The target is a PDZ domain-containing protein from Streptomyces, possibly just one domain of it. Its binding site spans strands, loops and a helix, mixing charged side chains with small nonpolar patches.

Target sequence: MKRQTAVAPAPAPSTAPRTAPSAPVVTRLGVEVADDRRPGALVVAVHVPGPGSSAGLVRGDVLLSFGATRVDSAADLARAVARARPGDAVELTVRRRGGGHQQLTAVPGIVT

The binder is an antibody Fv, with each chain numbered sequentially.

Starting design: VH: EVQLVESGGGLVQPGGSLRLSCAASGFSISNADMSWVRQAPGKGLEWVATIDNSRGSIYYLDSVKGRFTISRDSSKNTLYLQMNSLRAEDTAVYYCAPGFFSPRAYWGQGTLVTVSS VL: DIQMTQSPSSLSASVGDRVTITCKASQNVDDWFAWYQQKPGKAPKTLIYLISSLQTGVPSRFSGSGSGTDFTLTISSLQPEDFATYFCLQSSSSRLTFGQGTKVEIK

Computed backbone of the complex, before any changes:
Amino acid sequence: MKRQTAVAPAPAPSTAPRTAPSAPVVTRLGVEVADDRRPGALVVAVHVPGPGSSAGLVRGDVLLSFGATRVDSAADLARAVARARPGDAVELTVRRRGGGHQQLTAVPGIVT
Amino acid sequence: EVQLVESGGGLVQPGGSLRLSCAASGFSISNADMSWVRQAPGKGLEWVATIDNSRGSIYYLDSVKGRFTISRDSSKNTLYLQMNSLRAEDTAVYYCAPGFFSPRAYWGQGTLVTVSS
Amino acid sequence: DIQMTQSPSSLSASVGDRVTITCKASQNVDDWFAWYQQKPGKAPKTLIYLISSLQTGVPSRFSGSGSGTDFTLTISSLQPEDFATYFCLQSSSSRLTFGQGTKVEIK
Repeated sequence: MKRQTAVAPAPAPSTAPRTAPSAPVVTRLGVEVADDRRPGALVVAVHVPGPGSSAGLVRGDVLLSFGATRVDSAADLARAVARARPGDAVELTVRRRGGGHQQLTAVPGIVT
Repeated sequence: EVQLVESGGGLVQPGGSLRLSCAASGFSISNADMSWVRQAPGKGLEWVATIDNSRGSIYYLDSVKGRFTISRDSSKNTLYLQMNSLRAEDTAVYYCAPGFFSPRAYWGQGTLVTVSS
Repeated sequence: DIQMTQSPSSLSASVGDRVTITCKASQNVDDWFAWYQQKPGKAPKTLIYLISSLQTGVPSRFSGSGSGTDFTLTISSLQPEDFATYFCLQSSSSRLTFGQGTKVEIK
């Protein structure tokens, strides 16, 4: 489900072809994420060592929020992480493979 | 500590204007979805507007579209709601809140807007 | 818009009672569901986000459950400080909607 504006300019089409298998997006969390069938960013790889590994992210997690930013897609997560100050702790919420939710704390790094 | 302080409410005549402010501390508003929610006296909660962090999209309650403008100033860490062409039915306490889906979903204490002749 | 219907509109219960409040969404809201508590004259306070996740500082007697369209807030042992109005919220759609509220009165 995506938010739409009635007053601001129409959002850029962020839904340009996501029907093809999504290429993983590498983030400053040290994880690769892809789109999921439901809203969220699916973790497809966890780099070790790295911020995601240290926070307890595992492959198969679906990221639903990054701090107070809602995550509906891999691109949403990449934008949210890019805006975060490196070194600042950020709370994440994930849906685990079993369907439960887990809160984690991550410290995004600098991508060199 | 996360803190949100709304201000700018007051008494105004129909057709008038007010600008509400929500000063945030303990987090950056440029890293959060931010919303305004109002509550008329003795009534329930009604969502008014949201500015989405991920895409920068802005959404409004139908009855306020074209009259209200949500905006933010990252340098002051402050969210705004510009309210024009105010009507009696806009009378409410106005709250700001970051996202409703995370451990940081705190509410401010609200600011009262009274629209009356 | 997605309609959120709470039941009951009000209830009275004794200290120590188990209290349940339900909220039904007019369409699937996935994970994007929350519960709020509001005491008279005060700002709302988040109790539960993402269906069942307890906000920091909320006592463990509060729990949330449900999925899709049907959601429940449970207070396992009602305390005097739980006298309040409770609201559900969906944030699945870009146009957020609250339930009409449930007033809990302590006998």

All structures and binding effects here are computed estimates, and none has been tested by experiment. Each round alters the working design, the best one so far.

## Round 1

Problem: What do heavy-chain p.Ser54Asn in CDR-H2 and p.Pro103Ile in CDR-H3 do to the starting design?

Solution: The variant is predicted to bind more tightly and becomes the working design. Ser54 hydrogen-bonded with target Arg70 and Arg79. In a shifted pose, Asn54 rests on target Thr69 and bonds to Arg83 and the Asp76 backbone, plausibly because its amide both donates and accepts hydrogen bonds. Position 103 moves from target Glu91 and Gln103 to Thr93. Either change could be responsible.

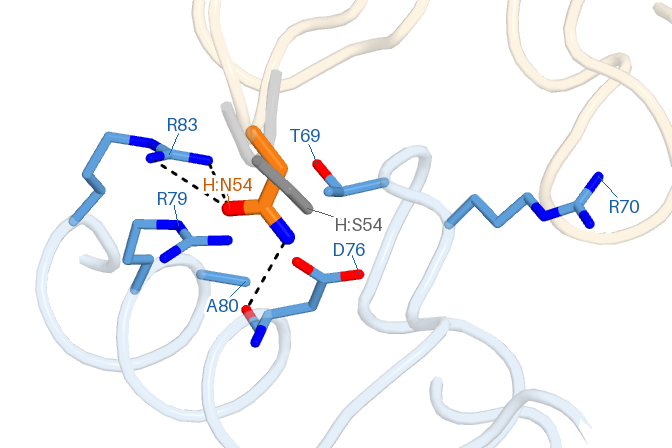
Heavy-chain p.Ser54Asn near target Thr69, Asp76 and Arg83, with the old side chain gray, the new orange and target residues blue. Dashes in these pictures mark polar contacts in a single prediction; the text counts only contacts that most of the models share.

## Round 2

Problem: How do light-chain p.Asp31Tyr, p.Trp32Asp and p.Ser91Asp affect binding?

Solution: Binding is far less likely, by the model, and no reliable pose emerges. In CDR-L1, Asp31 formed a salt bridge with target Arg95 and a hydrogen bond with His101, while Trp32 covered target Leu64 and Arg70. Losing that charge pair and placing acid beside leucine could both hurt. Ser91 had bonded to target Arg70 through its backbone.

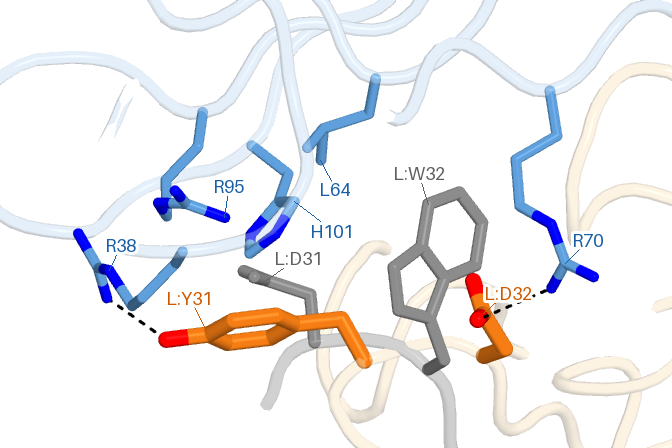
Light-chain p.Asp31Tyr and p.Trp32Asp with target Leu64, Arg70 and Arg95.

## Round 3

Problem: What follows from light-chain p.Asp31Val and, in CDR-L2, p.Ser53Asp?

Solution: A much weaker binder is expected. Val31 touches target His101 but offers neither charge nor side-chain hydrogen bonding. Asp53, like the serine before it, only grazes the target. The pose shifts and light-chain Asp30 picks up target Arg95, apparently without compensating.

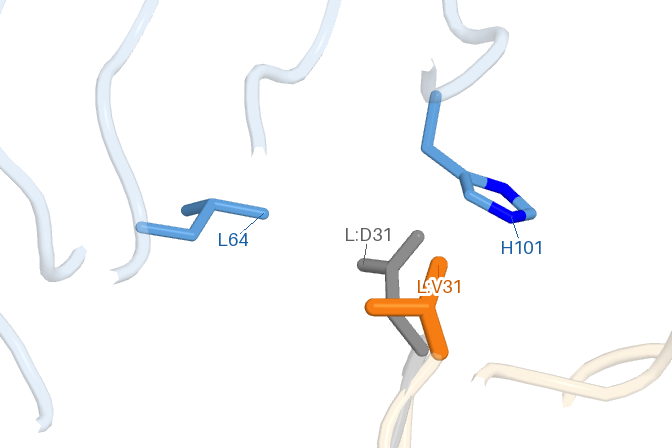
Light-chain p.Asp31Val by target Leu64 and His101, with the old binder overlaid on the new pose.

## Round 4

Problem: How does the design fare with light-chain p.Asp31Asn, p.Trp32Tyr and p.Leu50Lys?

Solution: It is predicted to bind far more weakly, with no dependable pose. Asparagine resembles aspartate but cannot form the salt bridge to target Arg95. Lysine replaces a leucine that lay against target His101, possibly bringing positive charge near Arg95. Tyrosine keeps a ring at 32, though its own effect is unknown.

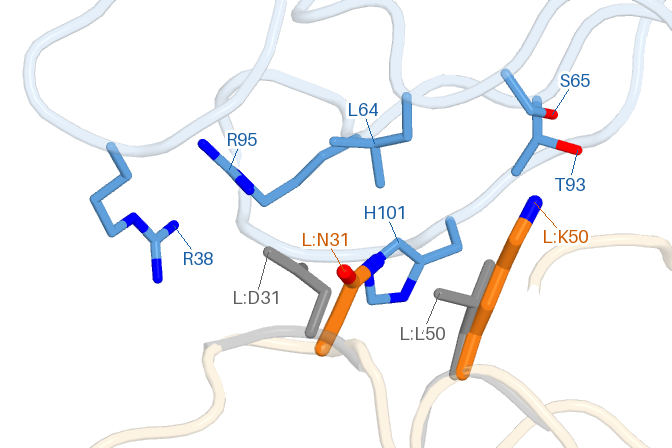
Light-chain p.Asp31Asn and p.Leu50Lys overlaid on the earlier pose, with target Arg95 and His101.

## Round 5

Problem: What is the effect of heavy-chain p.Asn54Thr with light-chain p.Ser53Pro?

Solution: The pair is expected to reduce affinity. Thr54 contacts target Asp76 but lacks asparagine's hydrogen bonds to that backbone and to Arg83, perhaps because it is shorter. Pro53 settles against target His101, while light-chain Leu50 loses its contact there.

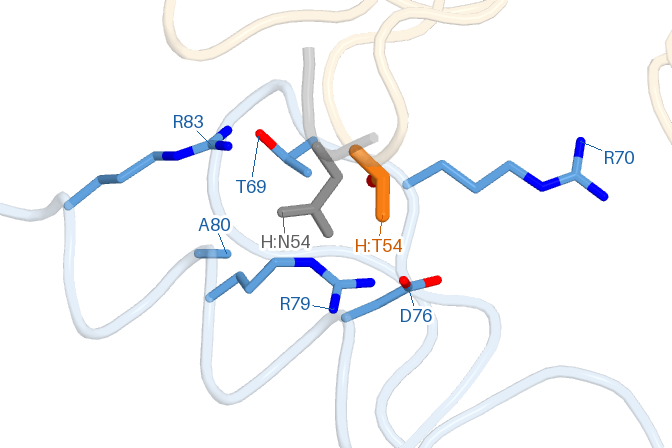
Heavy-chain p.Asn54Thr with target Thr69, Asp76 and Arg83.

## Round 6

Problem: What happens with heavy-chain p.Ser102Glu in CDR-H3 and light-chain p.Ser53Gly?

Solution: These changes are predicted to be very harmful. Position 102 has no stable target contact before or after, and position 53 loses only a glancing touch with target His101. The pose shifts, but the contacts do not explain so large a loss.

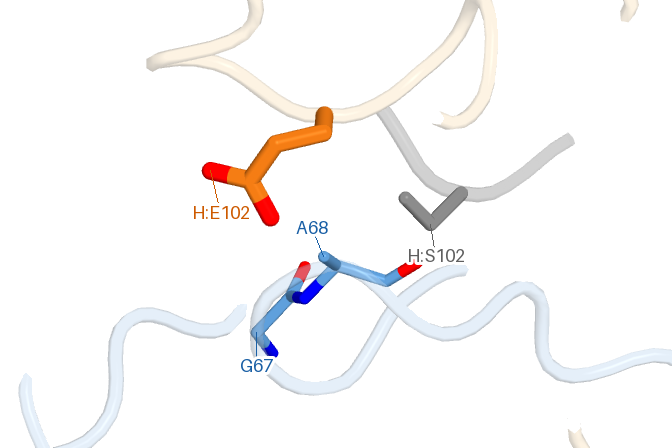
Heavy-chain p.Ser102Glu by target Gly67 and Ala68, with the old binder overlaid on the new pose.

## Round 7

Problem: How do light-chain p.Asp31Gln, p.Tyr49Asp and p.Ser93Phe change the prediction?

Solution: The model makes binding much less likely and cannot place the antibody confidently. Glutamine removes the charge that paired with target Arg95, and aspartate replaces a framework tyrosine that hydrogen-bonded to target Gln103. Both are plausible costs. Ser93 had no lasting contact to lose.

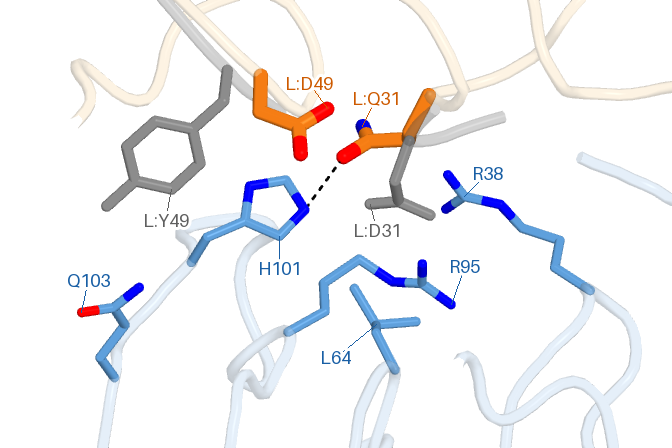
Light-chain p.Asp31Gln and p.Tyr49Asp with target Arg95, His101 and Gln103.

## Round 8

Problem: What comes of heavy-chain p.Asn54Phe and p.Gly99Met with light-chain p.Tyr49Pro?

Solution: Weaker binding is predicted. Phe54 lies across target Thr69, Arg79, Ala80 and Arg83, but its ring cannot replace the amide's hydrogen bonds. Pro49 gives up the bond to target Gln103, and neither residue at 99 holds a contact. Added packing seems not to repay the lost polar links.

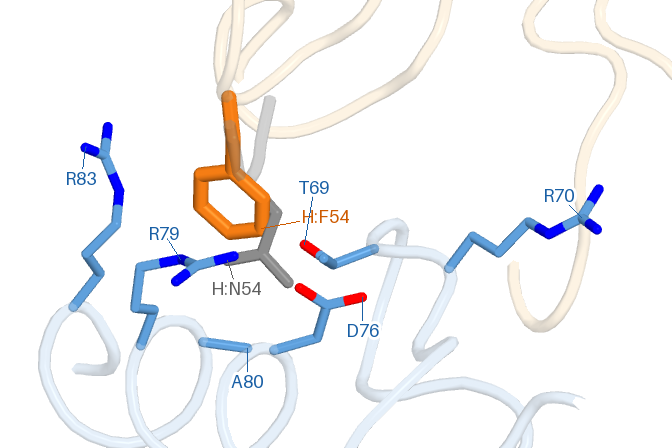
Heavy-chain p.Asn54Phe with target Thr69, Arg79, Ala80 and Arg83.

## Round 9

Problem: What do heavy-chain p.Asp33Glu in CDR-H1 and light-chain p.Asp31Asn do together?

Solution: They are expected to reduce affinity sharply, leaving the pose uncertain. Asp33 made a backbone-to-backbone bond with target Ala68, which a longer side chain might disturb. Asn31 again lacks the charge for target Arg95. Every loss of Asp31 so far has gone badly, although none has come alone.

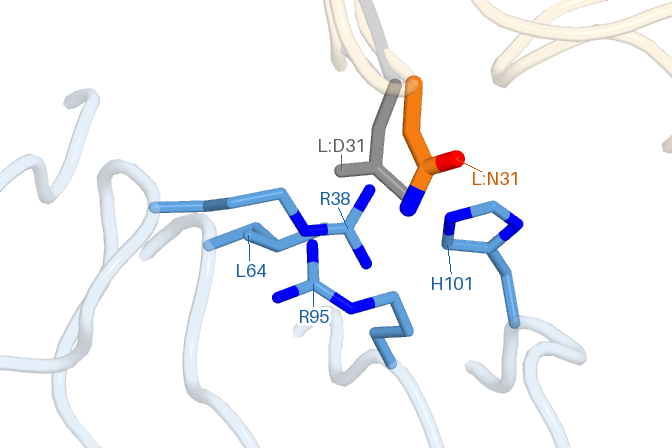
Light-chain p.Asp31Asn overlaid on the earlier pose, with target Arg95 and His101.

## Round 10

Problem: What results from light-chain p.Trp32Phe, p.Ser53Asn and, in CDR-L3, p.Ser92Tyr?

Solution: A stronger binder is expected, and it becomes the working design. Phe32 keeps tryptophan's contacts with target Leu64 and Arg70 and adds Pro39. Tyr92 also meets Pro39 while preserving the backbone bond to Arg70. Aromatic rings often sit well against proline, which may help here. Asn53 turns a faint touch on target His101 into a hydrogen bond. The three share the credit.

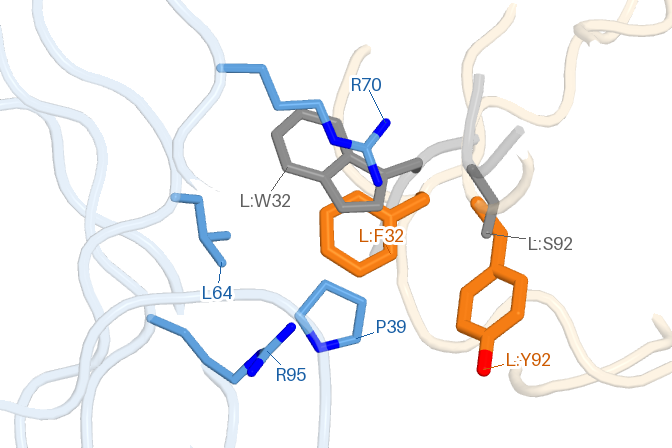
Light-chain p.Trp32Phe and p.Ser92Tyr with target Pro39, Leu64 and Arg70.

## Round 11

Problem: How does heavy-chain p.Arg104Lys combine with light-chain p.Phe32Ile and p.Leu50Val?

Solution: The combination is predicted to bind much more weakly. Lys104 retains the salt bridge to target Glu91. Ile32, however, loses target Pro39 and Arg70 and scarcely reaches Leu64. Val50 keeps target His101 but drops Leu64, and light-chain Asn53 loses its bond to His101. The smaller side chains probably leave this patch poorly covered.

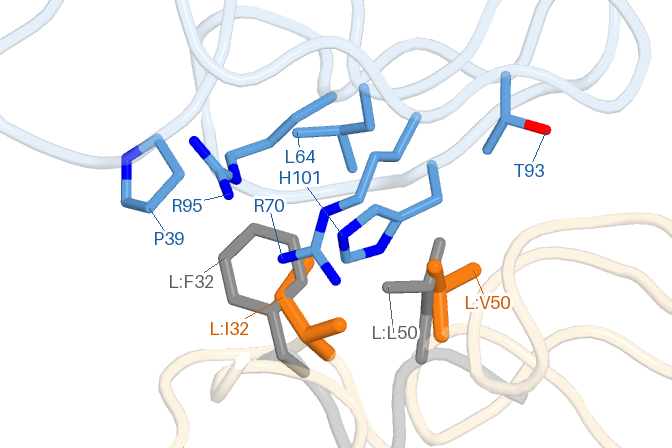
Light-chain p.Leu50Val and p.Phe32Ile with target Pro39, Leu64 and His101.

## Round 12

Problem: Where do heavy-chain p.Gly99Ser and p.Phe100Ile with light-chain p.Asp30Phe lead?

Solution: They are predicted to be harmless but bring no clear gain, so the working design stays. Ile100 keeps target Arg70 and trades Ser65 for Ala68, while Ser99 makes no steady contact. Phe30 keeps target Arg38 and adds Pro39. Hydrogen bonds to target Ala80 and Gln103 disappear elsewhere, so gains and losses may cancel.

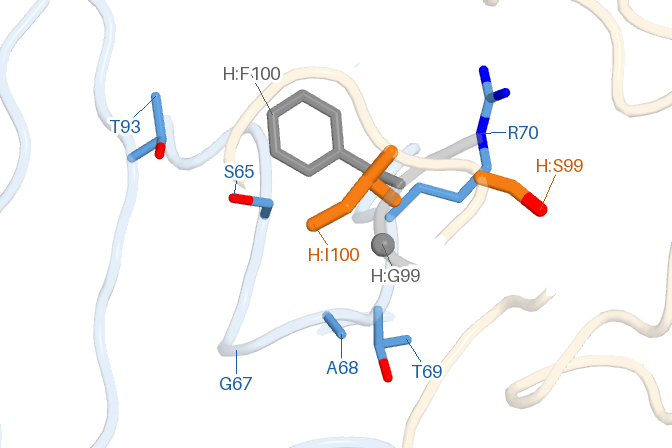
Heavy-chain p.Phe100Ile and p.Gly99Ser with target Ser65, Ala68 and Arg70.

## Round 13

Problem: How does binding respond to heavy-chain p.Asn53Glu, p.Phe100Asn and p.Ser102Arg?

Solution: The set is expected to enhance affinity and becomes the working design. Where serine had no stable contact, Arg102 forms a salt bridge with target Asp72 and lies along Arg70, despite their like charges. Asn100 keeps target Arg70 and swaps Ser65 for Ala68. Glu53 loses the hydrogen bonds to target Thr69 and Arg83, while light-chain Ser93 gains a backbone bond to Arg70. The new charge pair is a plausible but unisolated cause.

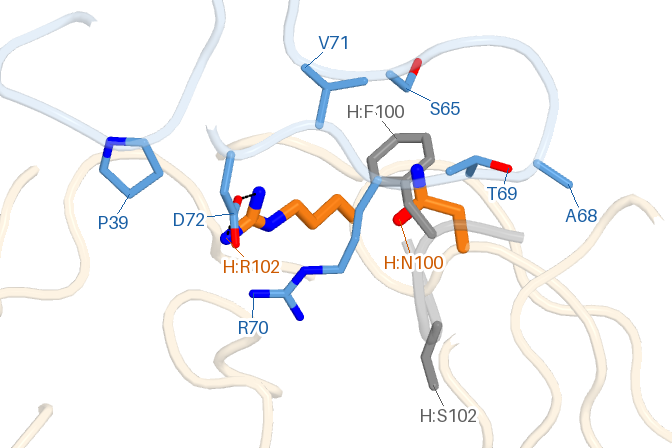
Heavy-chain p.Phe100Asn and p.Ser102Arg with target Ala68, Arg70 and Asp72.

## Round 14

Problem: What do light-chain p.Phe32Val, p.Leu50Gln and p.Ser93Tyr bring?

Solution: The variant is far less likely to bind, by the model, and has no trustworthy pose. Valine removes the ring spanning target Pro39 and Leu64, and glutamine makes the other partner of Leu64 polar. Both could weaken nonpolar packing. Whether Tyr93 keeps serine's backbone bond to target Arg70 is unknown.

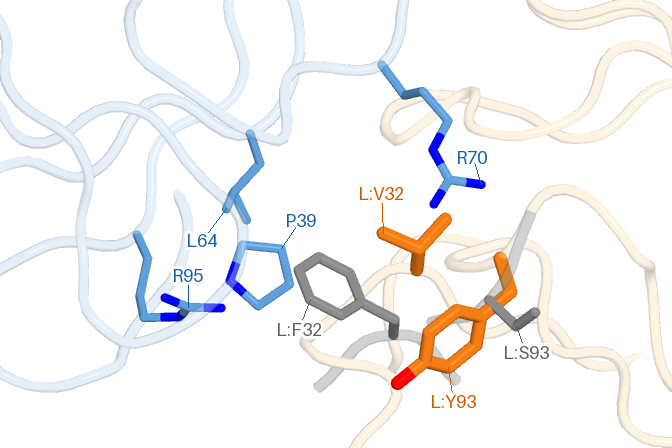
Light-chain p.Ser93Tyr and p.Phe32Val overlaid on the earlier pose, with target Pro39, Leu64 and Arg70.

## Round 15

Problem: What is the outcome of heavy-chain p.Asn100Leu and p.Arg102Ile with light-chain p.Leu50Gln?

Solution: A large reduction in affinity is expected, and the pose is unresolved. Ile102 cannot pair with target Asp72, and Gln50 again replaces the leucine on target Leu64 and His101. Leu100, replacing a contact with target Ala68 and Arg70, seems less suspect because a variant carrying isoleucine there held level.

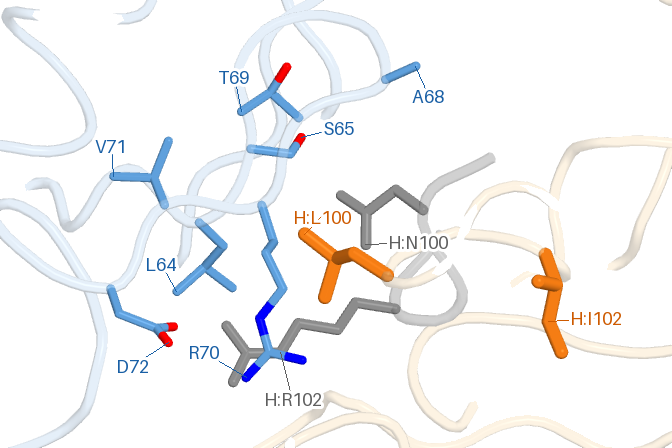
Heavy-chain p.Arg102Ile and p.Asn100Leu overlaid on the earlier pose, with target Ala68, Arg70 and Asp72.

## Round 16

Problem: How do heavy-chain p.Asp33Gln and p.Ile103Pro with light-chain p.Ser93Asp perform?

Solution: They are predicted to be severely harmful, with no convincing pose. Proline removes the isoleucine resting on target Thr93 and may constrain the loop, though the starting design accommodated it. Asp33 only brushed target Ala68, Thr69 and Arg70, and Ser93 bonded to Arg70 through its backbone. These contacts do not single out a cause.

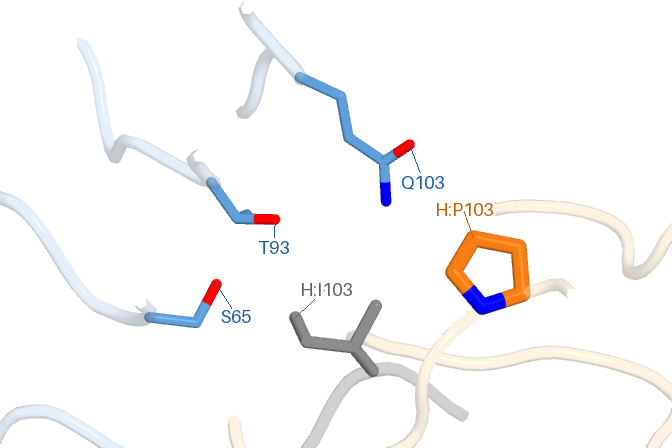
Heavy-chain p.Ile103Pro overlaid on the earlier pose, with target Thr93 and Gln103.

## What the target wants

The best design comes from round 13 and carries the changes of rounds 1, 10 and 13. It is predicted to bind far more tightly than the starting design, with a confidently modelled interface.

Final design: VH: EVQLVESGGGLVQPGGSLRLSCAASGFSISNADMSWVRQAPGKGLEWVATIDENRGSIYYLDSVKGRFTISRDSSKNTLYLQMNSLRAEDTAVYYCAPGNFRIRAYWGQGTLVTVSS VL: DIQMTQSPSSLSASVGDRVTITCKASQNVDDFFAWYQQKPGKAPKTLIYLISNLQTGVPSRFSGSGSGTDFTLTISSLQPEDFATYFCLQSYSSRLTFGQGTKVEIK

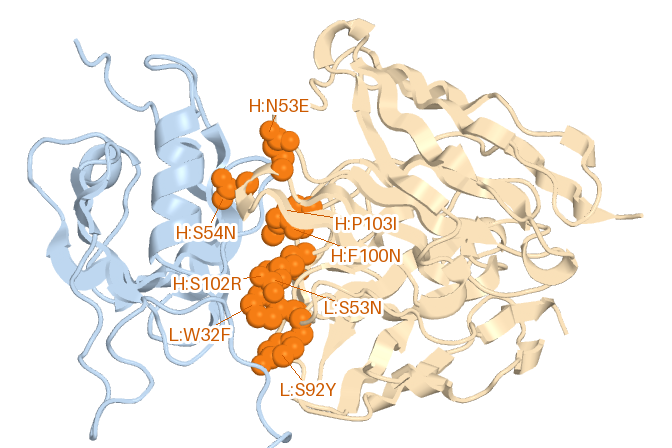
The final complex, with the target pale blue, the binder pale orange and side chains differing from the start as orange spheres.

In the light chain, the predictions favor an acid at 31 for target Arg95 and His101, aromatic rings at 32 and 92 around target Pro39, and leucine at 50 joining Phe32 on target Leu64. Light-chain Tyr49 and Asn53 supply hydrogen bonds to target Gln103 and His101, while the backbone at 92 and 93 holds target Arg70.

In the heavy chain, they favor asparagine at 54 for hydrogen bonds along the target helix from Asp76 to Arg83, arginines at 55 and 102 for target Asp76 and Asp72, and isoleucine at 103 against target Thr93. Position 100 appears more tolerant.

The predictions argue against neutralizing light-chain Asp31, removing the ring at light-chain 32, shortening light-chain Leu50 or making it polar, and giving up the amide of heavy-chain Asn54. Because changes always come in groups, each preference remains an inference.